Designing a nanobody against a Chloroflexota ubiquitin-like domain-containing protein

The target, a ubiquitin-like domain-containing protein from Chloroflexota: MASIKVIIYDPTGSKKTPVELPGDVPMRRLIPALVSKMGLPTNQGANPITYRLDHRSSGKRLSDDESLADAGVQEDDILSLFPEVTAG

The starting nanobody, numbered sequentially along its chain: QVQLQESGGGLVQPGGSLRLSCAASGTIVSIHPMGWYRQAPGKERELVASINSIDVEVYAESVEGRFTISRDNVKNTLYLQMNSLKPEDTAMYYCRDFRSDSWGQGTQVTVSS

In silico complex, binder last:
């Protein structure tokens, strides 16, 4: 299957977005697209904010070079966006 | 049966623009995740851009800021607007429906001085 239906939680967990995403696209490209679509901030003052996805069922943070398929993400899995303020 | 037909390719000078179209039948471009891939001779097919039903738009790093994916739900057609074209964008471009994993036949884009 080349796409995967998942549920994206925003950083607070208050907004839960069911979405069908391409399964073979790396996280370094997918995460910025999700951040943009959800209108999430990319700065905290002068400090950039980057995001990571946490795969709830495995307890793993998805790496930049992985796709959802590479990480073994399954249909209806929960993926949580997690902000990180970059130190530079 | 899903059928995807690409068009709009051609020969263009560096810095030029082209708009690719993918007319779809047997699928609904507003609902299925859809994408554009490209393959240059001797290289693997690579993702260029994708879009899903809620307009999550993914771009390859090499095209971000220059290419825009879009769709026309009335015509059931996927588009790729390609601006600031470079010789390295030369490739066969393919439309893909991610849900059915269906591919079009491709349209050639050639960027040469």
């Amino acid at each position: 299957m080349a796409s995967i239906k998942v549920i994206i939680y925003d950083p607070t967990g208050s907004k839960k977005t069911p979405v069908e995403l391409p399964g073979d696209v790396p996280m370094r490209r997918l995460i910025p697209a999700l951040v943009s679509k959800m209108g999430l901030p990319t700065n905290q003052g002068a400090n950039p904010i980057t995001y990571r996805l946490d795969h709830r069922s495995s307890g793993k943070r998805l790496s930049d070079d992985e796709s959802l398929a590479d990480a073994g993400v399954q249909e209806d899995d929960i993926l949580s966006l997690f902000p990180e303020v970059t130190a530079g | 049966q899903v059928q995807l037909q690409e068009s709009g390719g051609g020969l263009v000078q560096p810095g030029g623009s082209l708009r690719l179209s993918c007319a779809a039948s047997g699928t609904i471009v507003s609902i299925h995740p859809m994408g554009w891939y490209r393959q240059a001779p001797g290289k693997e097919r690579e993702l260029v851009a994708s879009i899903n039903s809620i307009d999550v738009e993914v771009y390859a790093e090499s095209v971000e800021g220059r290419f825009t994916i879009s769709r026309d739900n009335v015509k059931n057609t996927l588009y790729l607007q390609m601006n600031s074209l470079k010789p390295e964008d030369t490739a066969m471009y393919y439309c893909r429906d991610f849900r059915s994993d269906s591919w079009g036949q491709g349209t050639q884009v050639t960027v040469s001085s």

All structures and binding effects here are computed predictions, not measurements.

1. Is the nanobody with F98→L in CDR3 a weaker or stronger partner for the target? Stronger, by prediction, and it becomes the working design. Like phenylalanine, leucine rests against target A2 and P22, but its backbone also hydrogen-bonds to target S3. The smaller side chain may let the two backbones settle together. Elsewhere, binder Y37 reaches target D24, binder V58 trades target L30 for V25, and binder D101 leaves target A2.

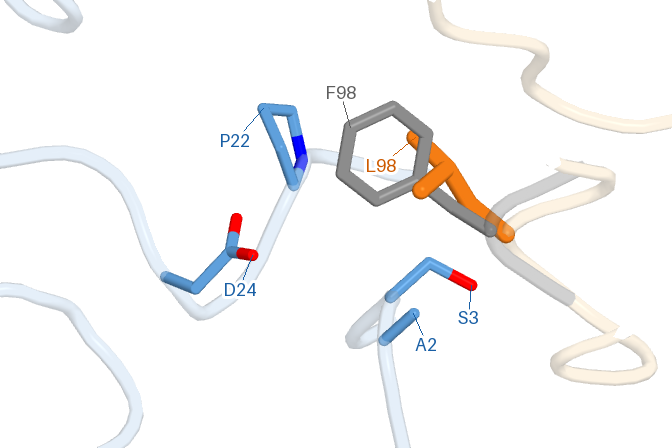
F98→L, with the old side chain in gray, the new one in orange and target A2, S3, P22 and D24 in blue. Only one of the repeated predictions is pictured each time, with dashes for its possible hydrogen bonds; the text follows the consensus of the predictions, so the two can differ.

2. What's the binding verdict on N52→K with I54→D in CDR2? Unfavorable: much weaker predicted binding. In the working design, N52 hydrogen-bonds to the backbone of target E20, and I54 lies against target V19 and K37. The variant cannot be placed reliably. Lysine may be too long for that hydrogen bond, or aspartate too polar to replace isoleucine.

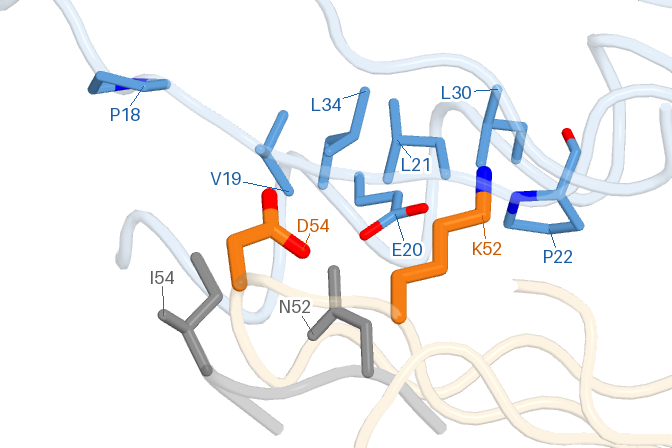
N52→K and I54→D overlaid on the earlier pose, near target V19, E20 and L21.

3. What happens to affinity when D55→E in CDR2 and R96→K in CDR3 are introduced? Predicted affinity falls sharply. Either acid at position 55 only grazes target K37. R96 forms a salt bridge with target D24, whereas lysine hydrogen-bonds to the backbone of target M1, and binder L98 loses target A2. The visible disturbance centers on CDR3, though neither change is tested alone.

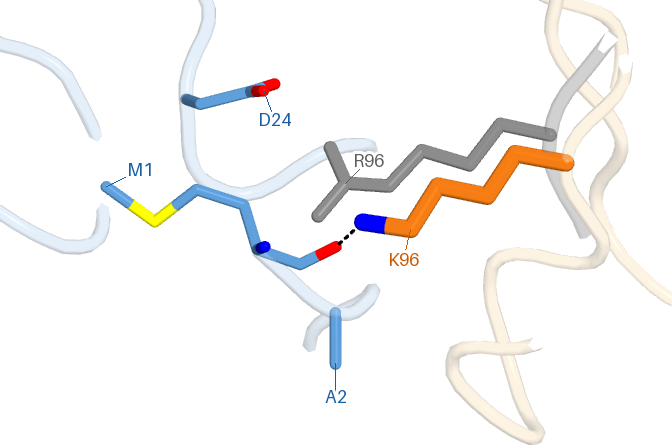
R96→K with target M1, A2 and D24.

4. Do I31→E in CDR1 and D55→G in CDR2 make a weaker or stronger partner? Stronger, the prediction suggests, and both join the working design. Position 31 makes no lasting contact before or after, and position 55 still only brushes target K37, so the contacts do not explain the gain.

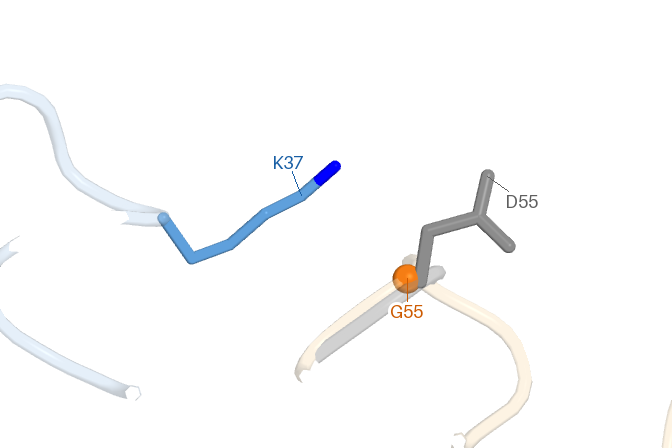
D55→G beside target K37.

5. What's the verdict on E57→S with V58→R in CDR2? Unfavorable: modelled binding is far weaker, with no dependable placement on the target. E57 only skims target A33, but V58 nestles against target V25 and R29. A long, positive arginine there could be both crowded and repelled by target R29.

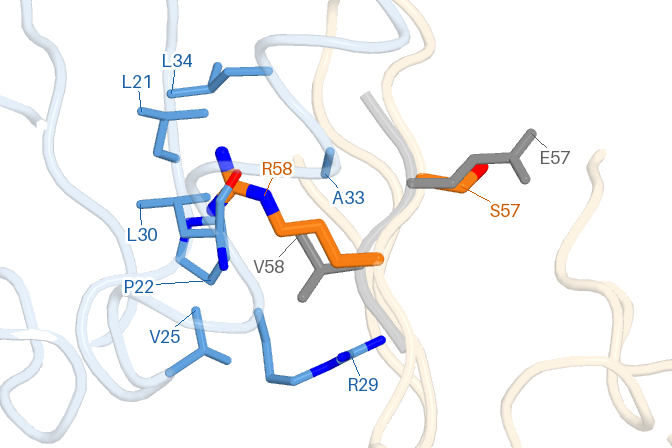
E57→S and V58→R overlaid on the earlier pose, near target V25, R29 and A33.

6. How does affinity respond to R96→Y alone? Computed affinity drops steeply, and the bound arrangement becomes uncertain. Tyrosine cannot reproduce arginine's salt bridge with target D24, and its rigid ring may fit poorly where a flexible chain lay.

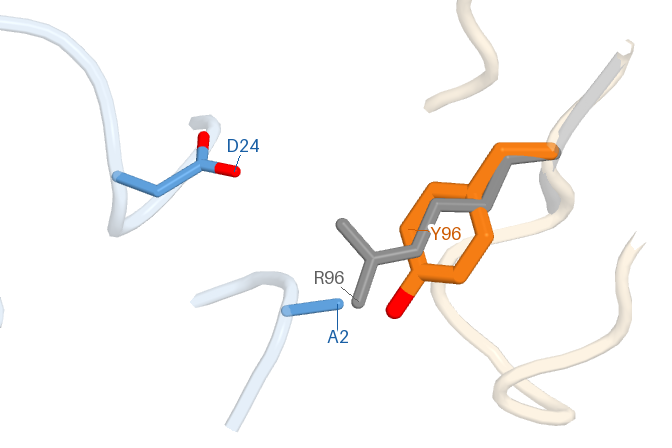
R96→Y overlaid on the earlier pose, with target A2 and D24.

7. Is the variant with P33→F in CDR1 and S50→E in CDR2 a weaker or stronger partner? Much weaker, as modelled, and no trustworthy complex emerges. In the working design, P33 sits against target S3 and E20, while S50 lightly touches target P22. The ring may be too bulky for these strands, or the glutamate may bury a charge beside nonpolar P22.

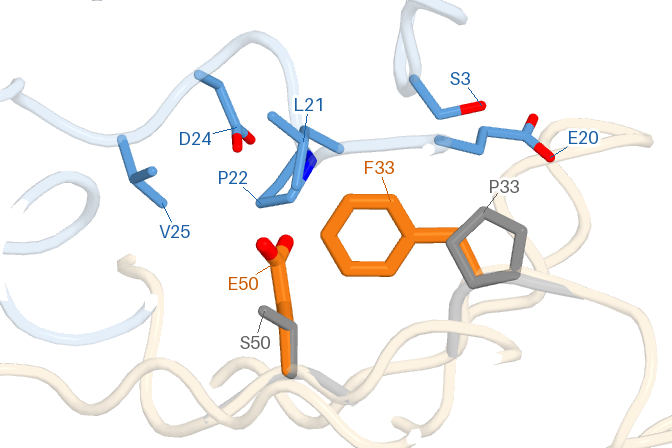
P33→F and S50→E overlaid on the earlier pose, near target S3, E20 and P22.

8. What's the binding verdict on P33→N? Unfavorable: a large predicted loss. Asparagine keeps proline's contact with target E20 and hydrogen-bonds to target S3, while binder R96 loses its salt bridge to target D24 and binder L98 its backbone bond to S3. A polar amide must shed water to enter an interface, and the new hydrogen bond may not repay that cost.

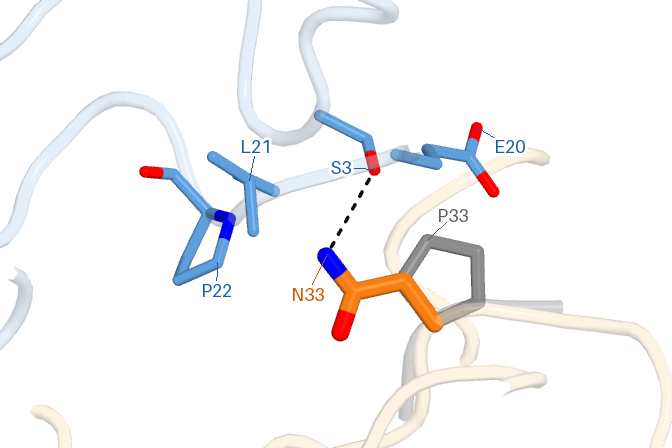
P33→N with target S3, E20, L21 and P22.

9. What happens to affinity with G55→R in CDR2 and R99→L in CDR3? It is predicted to fall a long way, and the variant has no reliable pose. Leucine removes a positive charge near target K5, but also gives up the salt bridge from R99 to target E20. Arginine at 55 meanwhile puts a like charge near target K37. Either change could be responsible.

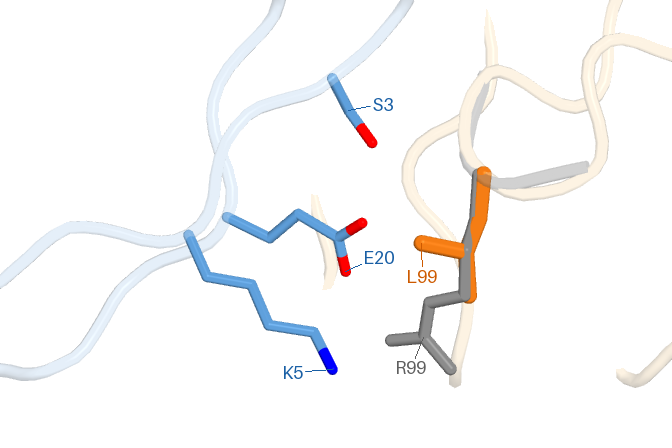
R99→L overlaid on the earlier pose, with target S3, K5 and E20.

10. Does L98→D make the nanobody a weaker or stronger partner? Far weaker, by computation, with its position on the target unresolved. Leucine covers target A2 and P22, whose nonpolar side chains probably offer nothing to compensate a buried carboxylate.

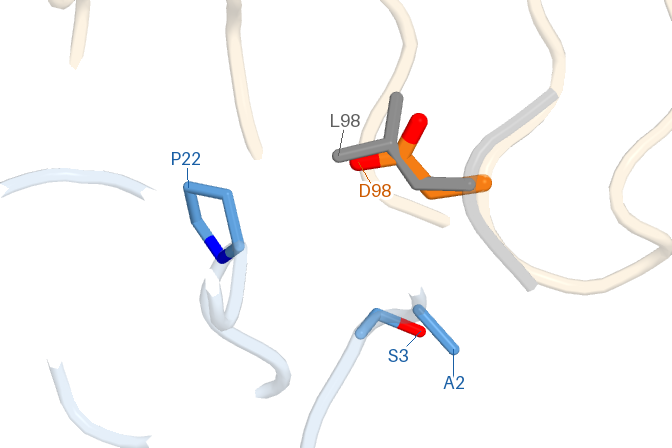
L98→D with target A2, S3 and P22.

11. What's the verdict on G55→D with L98→F, restoring both starting residues? Indifferent: no real difference in predicted binding, so the working design keeps G55 and L98. Position 55 stays marginal, and phenylalanine covers target A2 and P22 with backbone bonds to A2 and S3. Binder P33 and V58 gain contacts, while binder E61 loses a salt bridge with target R28. This variant differs from the start only by I31→E, which suggests that E31 contributes despite having no steady contact.

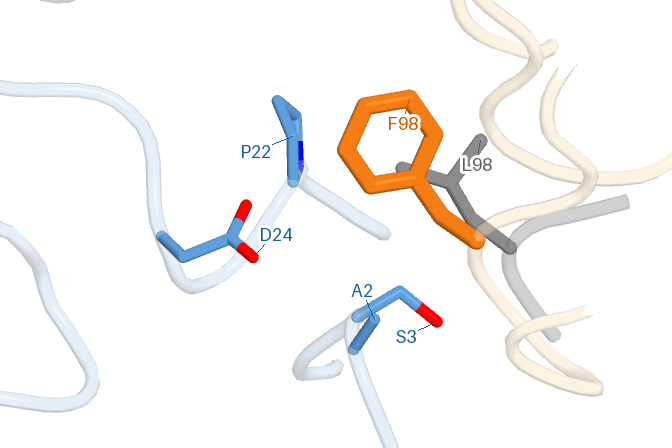
L98→F with target A2, S3, P22 and D24.

12. What becomes of affinity when G55→P and V56→S enter CDR2? Expected affinity falls heavily, and the complex cannot be modelled with confidence. V56 leans on A33, L34 and K37 of the target helix. Small, polar serine probably covers that patch poorly, and proline may forbid a backbone shape that glycine allows.

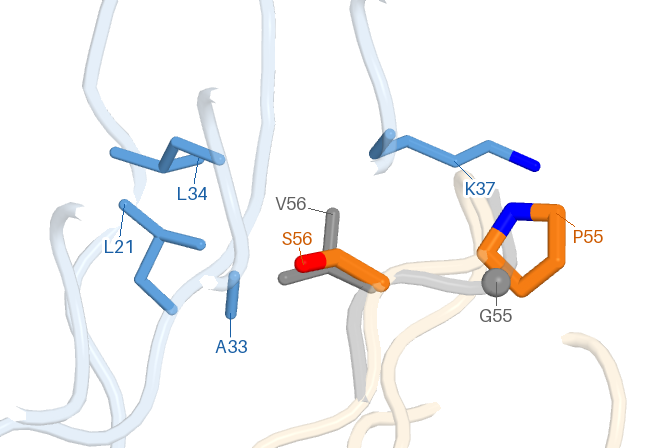
G55→P and V56→S overlaid on the earlier pose, near target A33, L34 and K37.

13. Is the CDR2 variant with V56→E and Y59→E a weaker or stronger partner? Much weaker in the prediction, with no settled pose. Y59 holds target R29 through a backbone hydrogen bond, which glutamate could in principle keep. The likelier problem is a charge at position 56 against nonpolar target A33 and L34, even with K37 nearby.

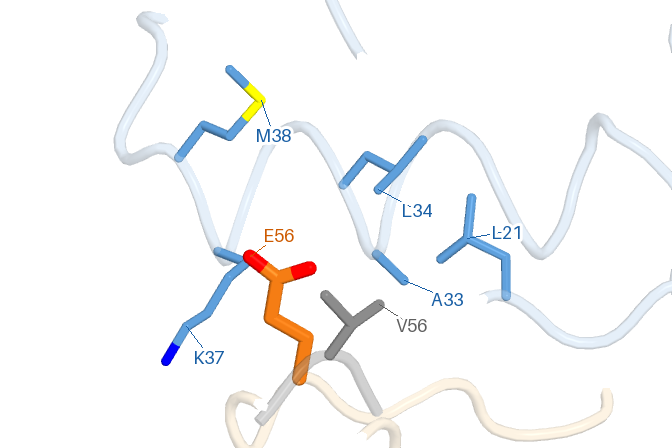
V56→E overlaid on the earlier pose, near target L21, A33, L34 and K37.

14. What's the binding verdict on P33→Y with L98→T? Unfavorable: computed binding weakens greatly, and the new contacts are uncertain. Tyrosine may crowd target S3 and E20 where proline fits, while shorter, more polar threonine may cover target A2 and P22 less well than leucine.

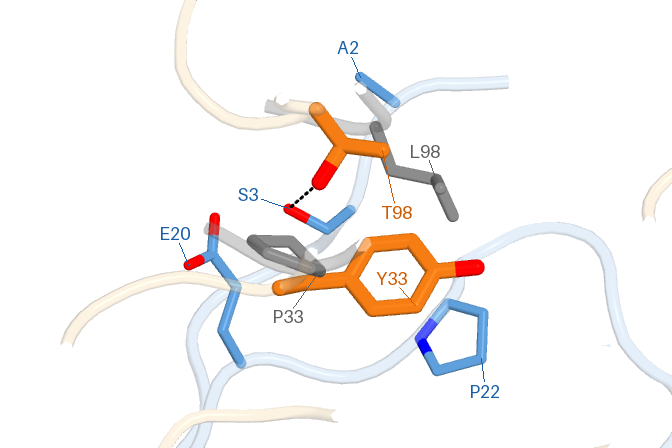
P33→Y and L98→T with target A2, S3, E20 and P22.

15. What happens to affinity when V56→Y is introduced? Modelled affinity plunges, and no convincing pose is found. Valine fits against target A33, L34 and K37, and the space beside that helix is probably too tight for a large ring with a polar tip.

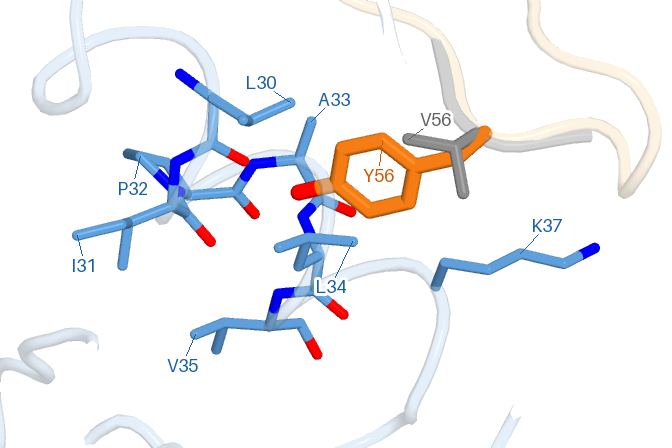
V56→Y overlaid on the earlier pose, near target L30, A33, L34 and K37.

16. Do P33→L and V56→L give a weaker or stronger partner? Stronger, according to the prediction, and both enter the working design. L33 keeps proline's contacts with target S3 and E20, extends to target L21 and P22, and adds a backbone hydrogen bond to E20. L56 retains valine's helix contacts and also reaches target L21. Fuller nonpolar packing from the pair seems to outweigh what is lost: binder I54 against target V19, the salt bridge from binder R96 to target D24, and the backbone bond from binder L98 to target S3.

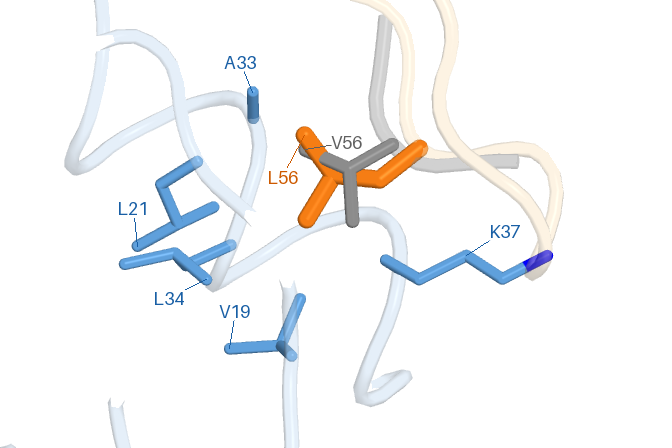
V56→L with target V19, L21, A33, L34 and K37.

17. What's the verdict on H32→D in CDR1 with V58→L in CDR2? Unfavorable: weaker predicted binding. Position 32 hardly meets target E20 either way, though aspartate brings a like charge near it. Leucine at 58 shifts from target V25 and R29 to P22, L30 and A33, and binder L47 also loses V25. Uncovering that target valine may be part of the cost.

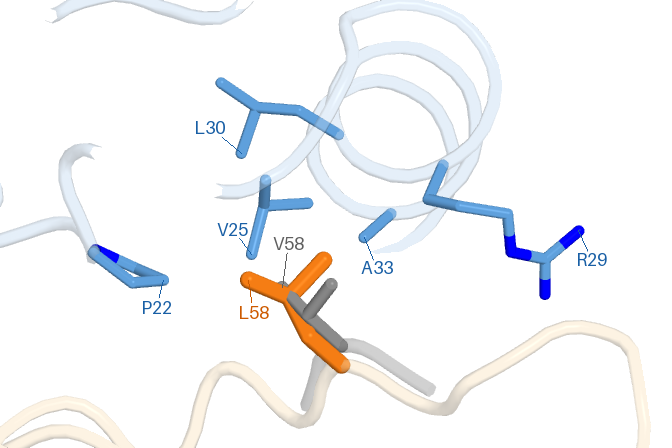
V58→L with target P22, V25, R29, L30 and A33.

18. How does affinity respond to Y59→S in CDR2? Predicted affinity holds about steady, and the working design keeps Y59. Serine makes the same backbone hydrogen bond to target R29, so the ring appears to add little.

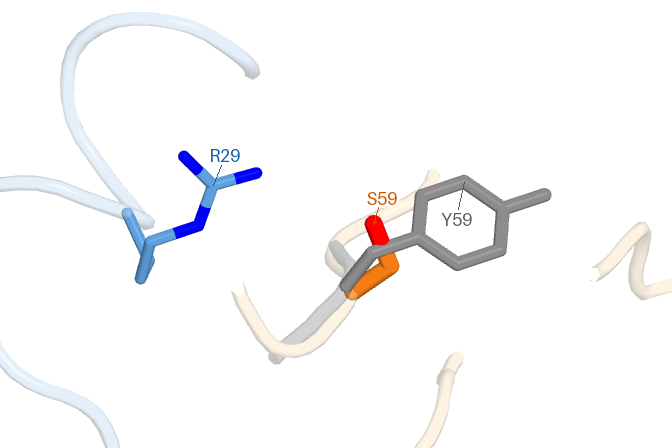
Y59→S beside target R29.

19. Is the variant with L33→F and R96→K a weaker or stronger partner? Far weaker, as computed. Phenylalanine touches the same target residues as leucine but lacks the backbone bond to E20, and binder L56 loses target L21 and L34. Position 96 goes from grazing target A2 to no stable contact. The ring may wedge the surfaces apart, although an effect of the lysine cannot be excluded.

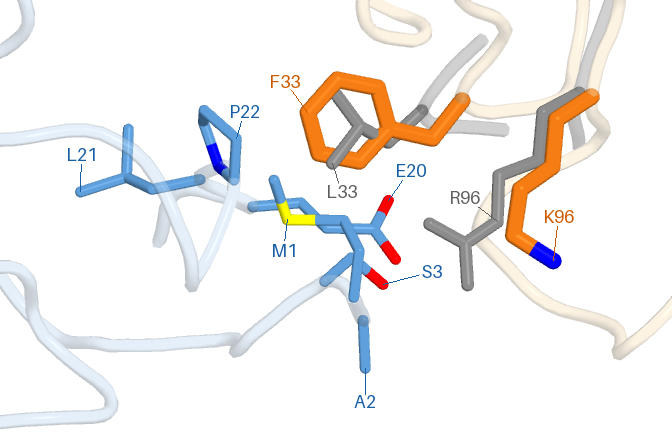
L33→F and R96→K near target A2, S3, E20, L21 and P22.

The best design comes from round 16, carries I31→E, P33→L, D55→G, V56→L and F98→L, and is predicted to bind far more strongly than the start: QVQLQESGGGLVQPGGSLRLSCAASGTIVSEHLMGWYRQAPGKERELVASINSIGLEVYAESVEGRFTISRDNVKNTLYLQMNSLKPEDTAMYYCRDLRSDSWGQGTQVTVSS

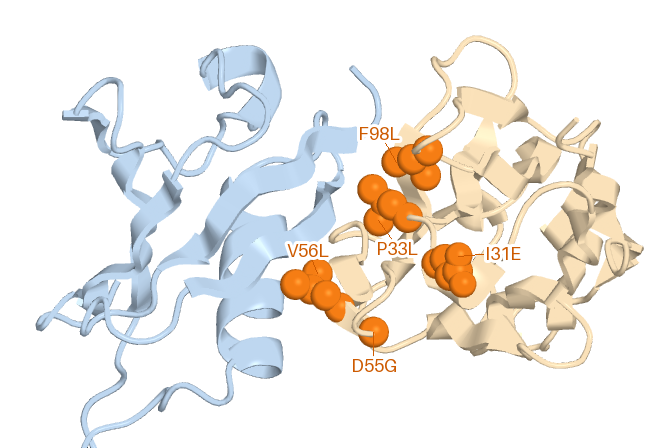
The final complex, with the target in pale blue, the binder in pale orange and side chains that differ from the start as orange spheres.

The predictions favor medium-sized nonpolar side chains across the target's strands and helix. Binder L33 and L56 converge on target L21, with L56 also covering A33, L34 and K37. Binder V58 and L47 cover target V25, and leucine or phenylalanine at 98 covers target A2 and P22.

Around this core, the favored design keeps hydrogen bonds from binder N52 to the backbone of target E20, from binder I54 to target K37 and from binder Y59 to target R29, with serine serving about as well at 59. Binder R99, E61 and E64 form salt bridges with target E20, R28 and R29, respectively. Binder R96 is worth retaining even without its salt bridge, since every variant replacing it fares much worse.

The predictions disfavor asparagine at binder position 33, tyrosine at 56 and aspartate at 98. With less certainty, because these changes come in pairs, they also argue against aromatic rings at 33, polar or charged side chains at 54 and 56, and residues larger than valine at 58.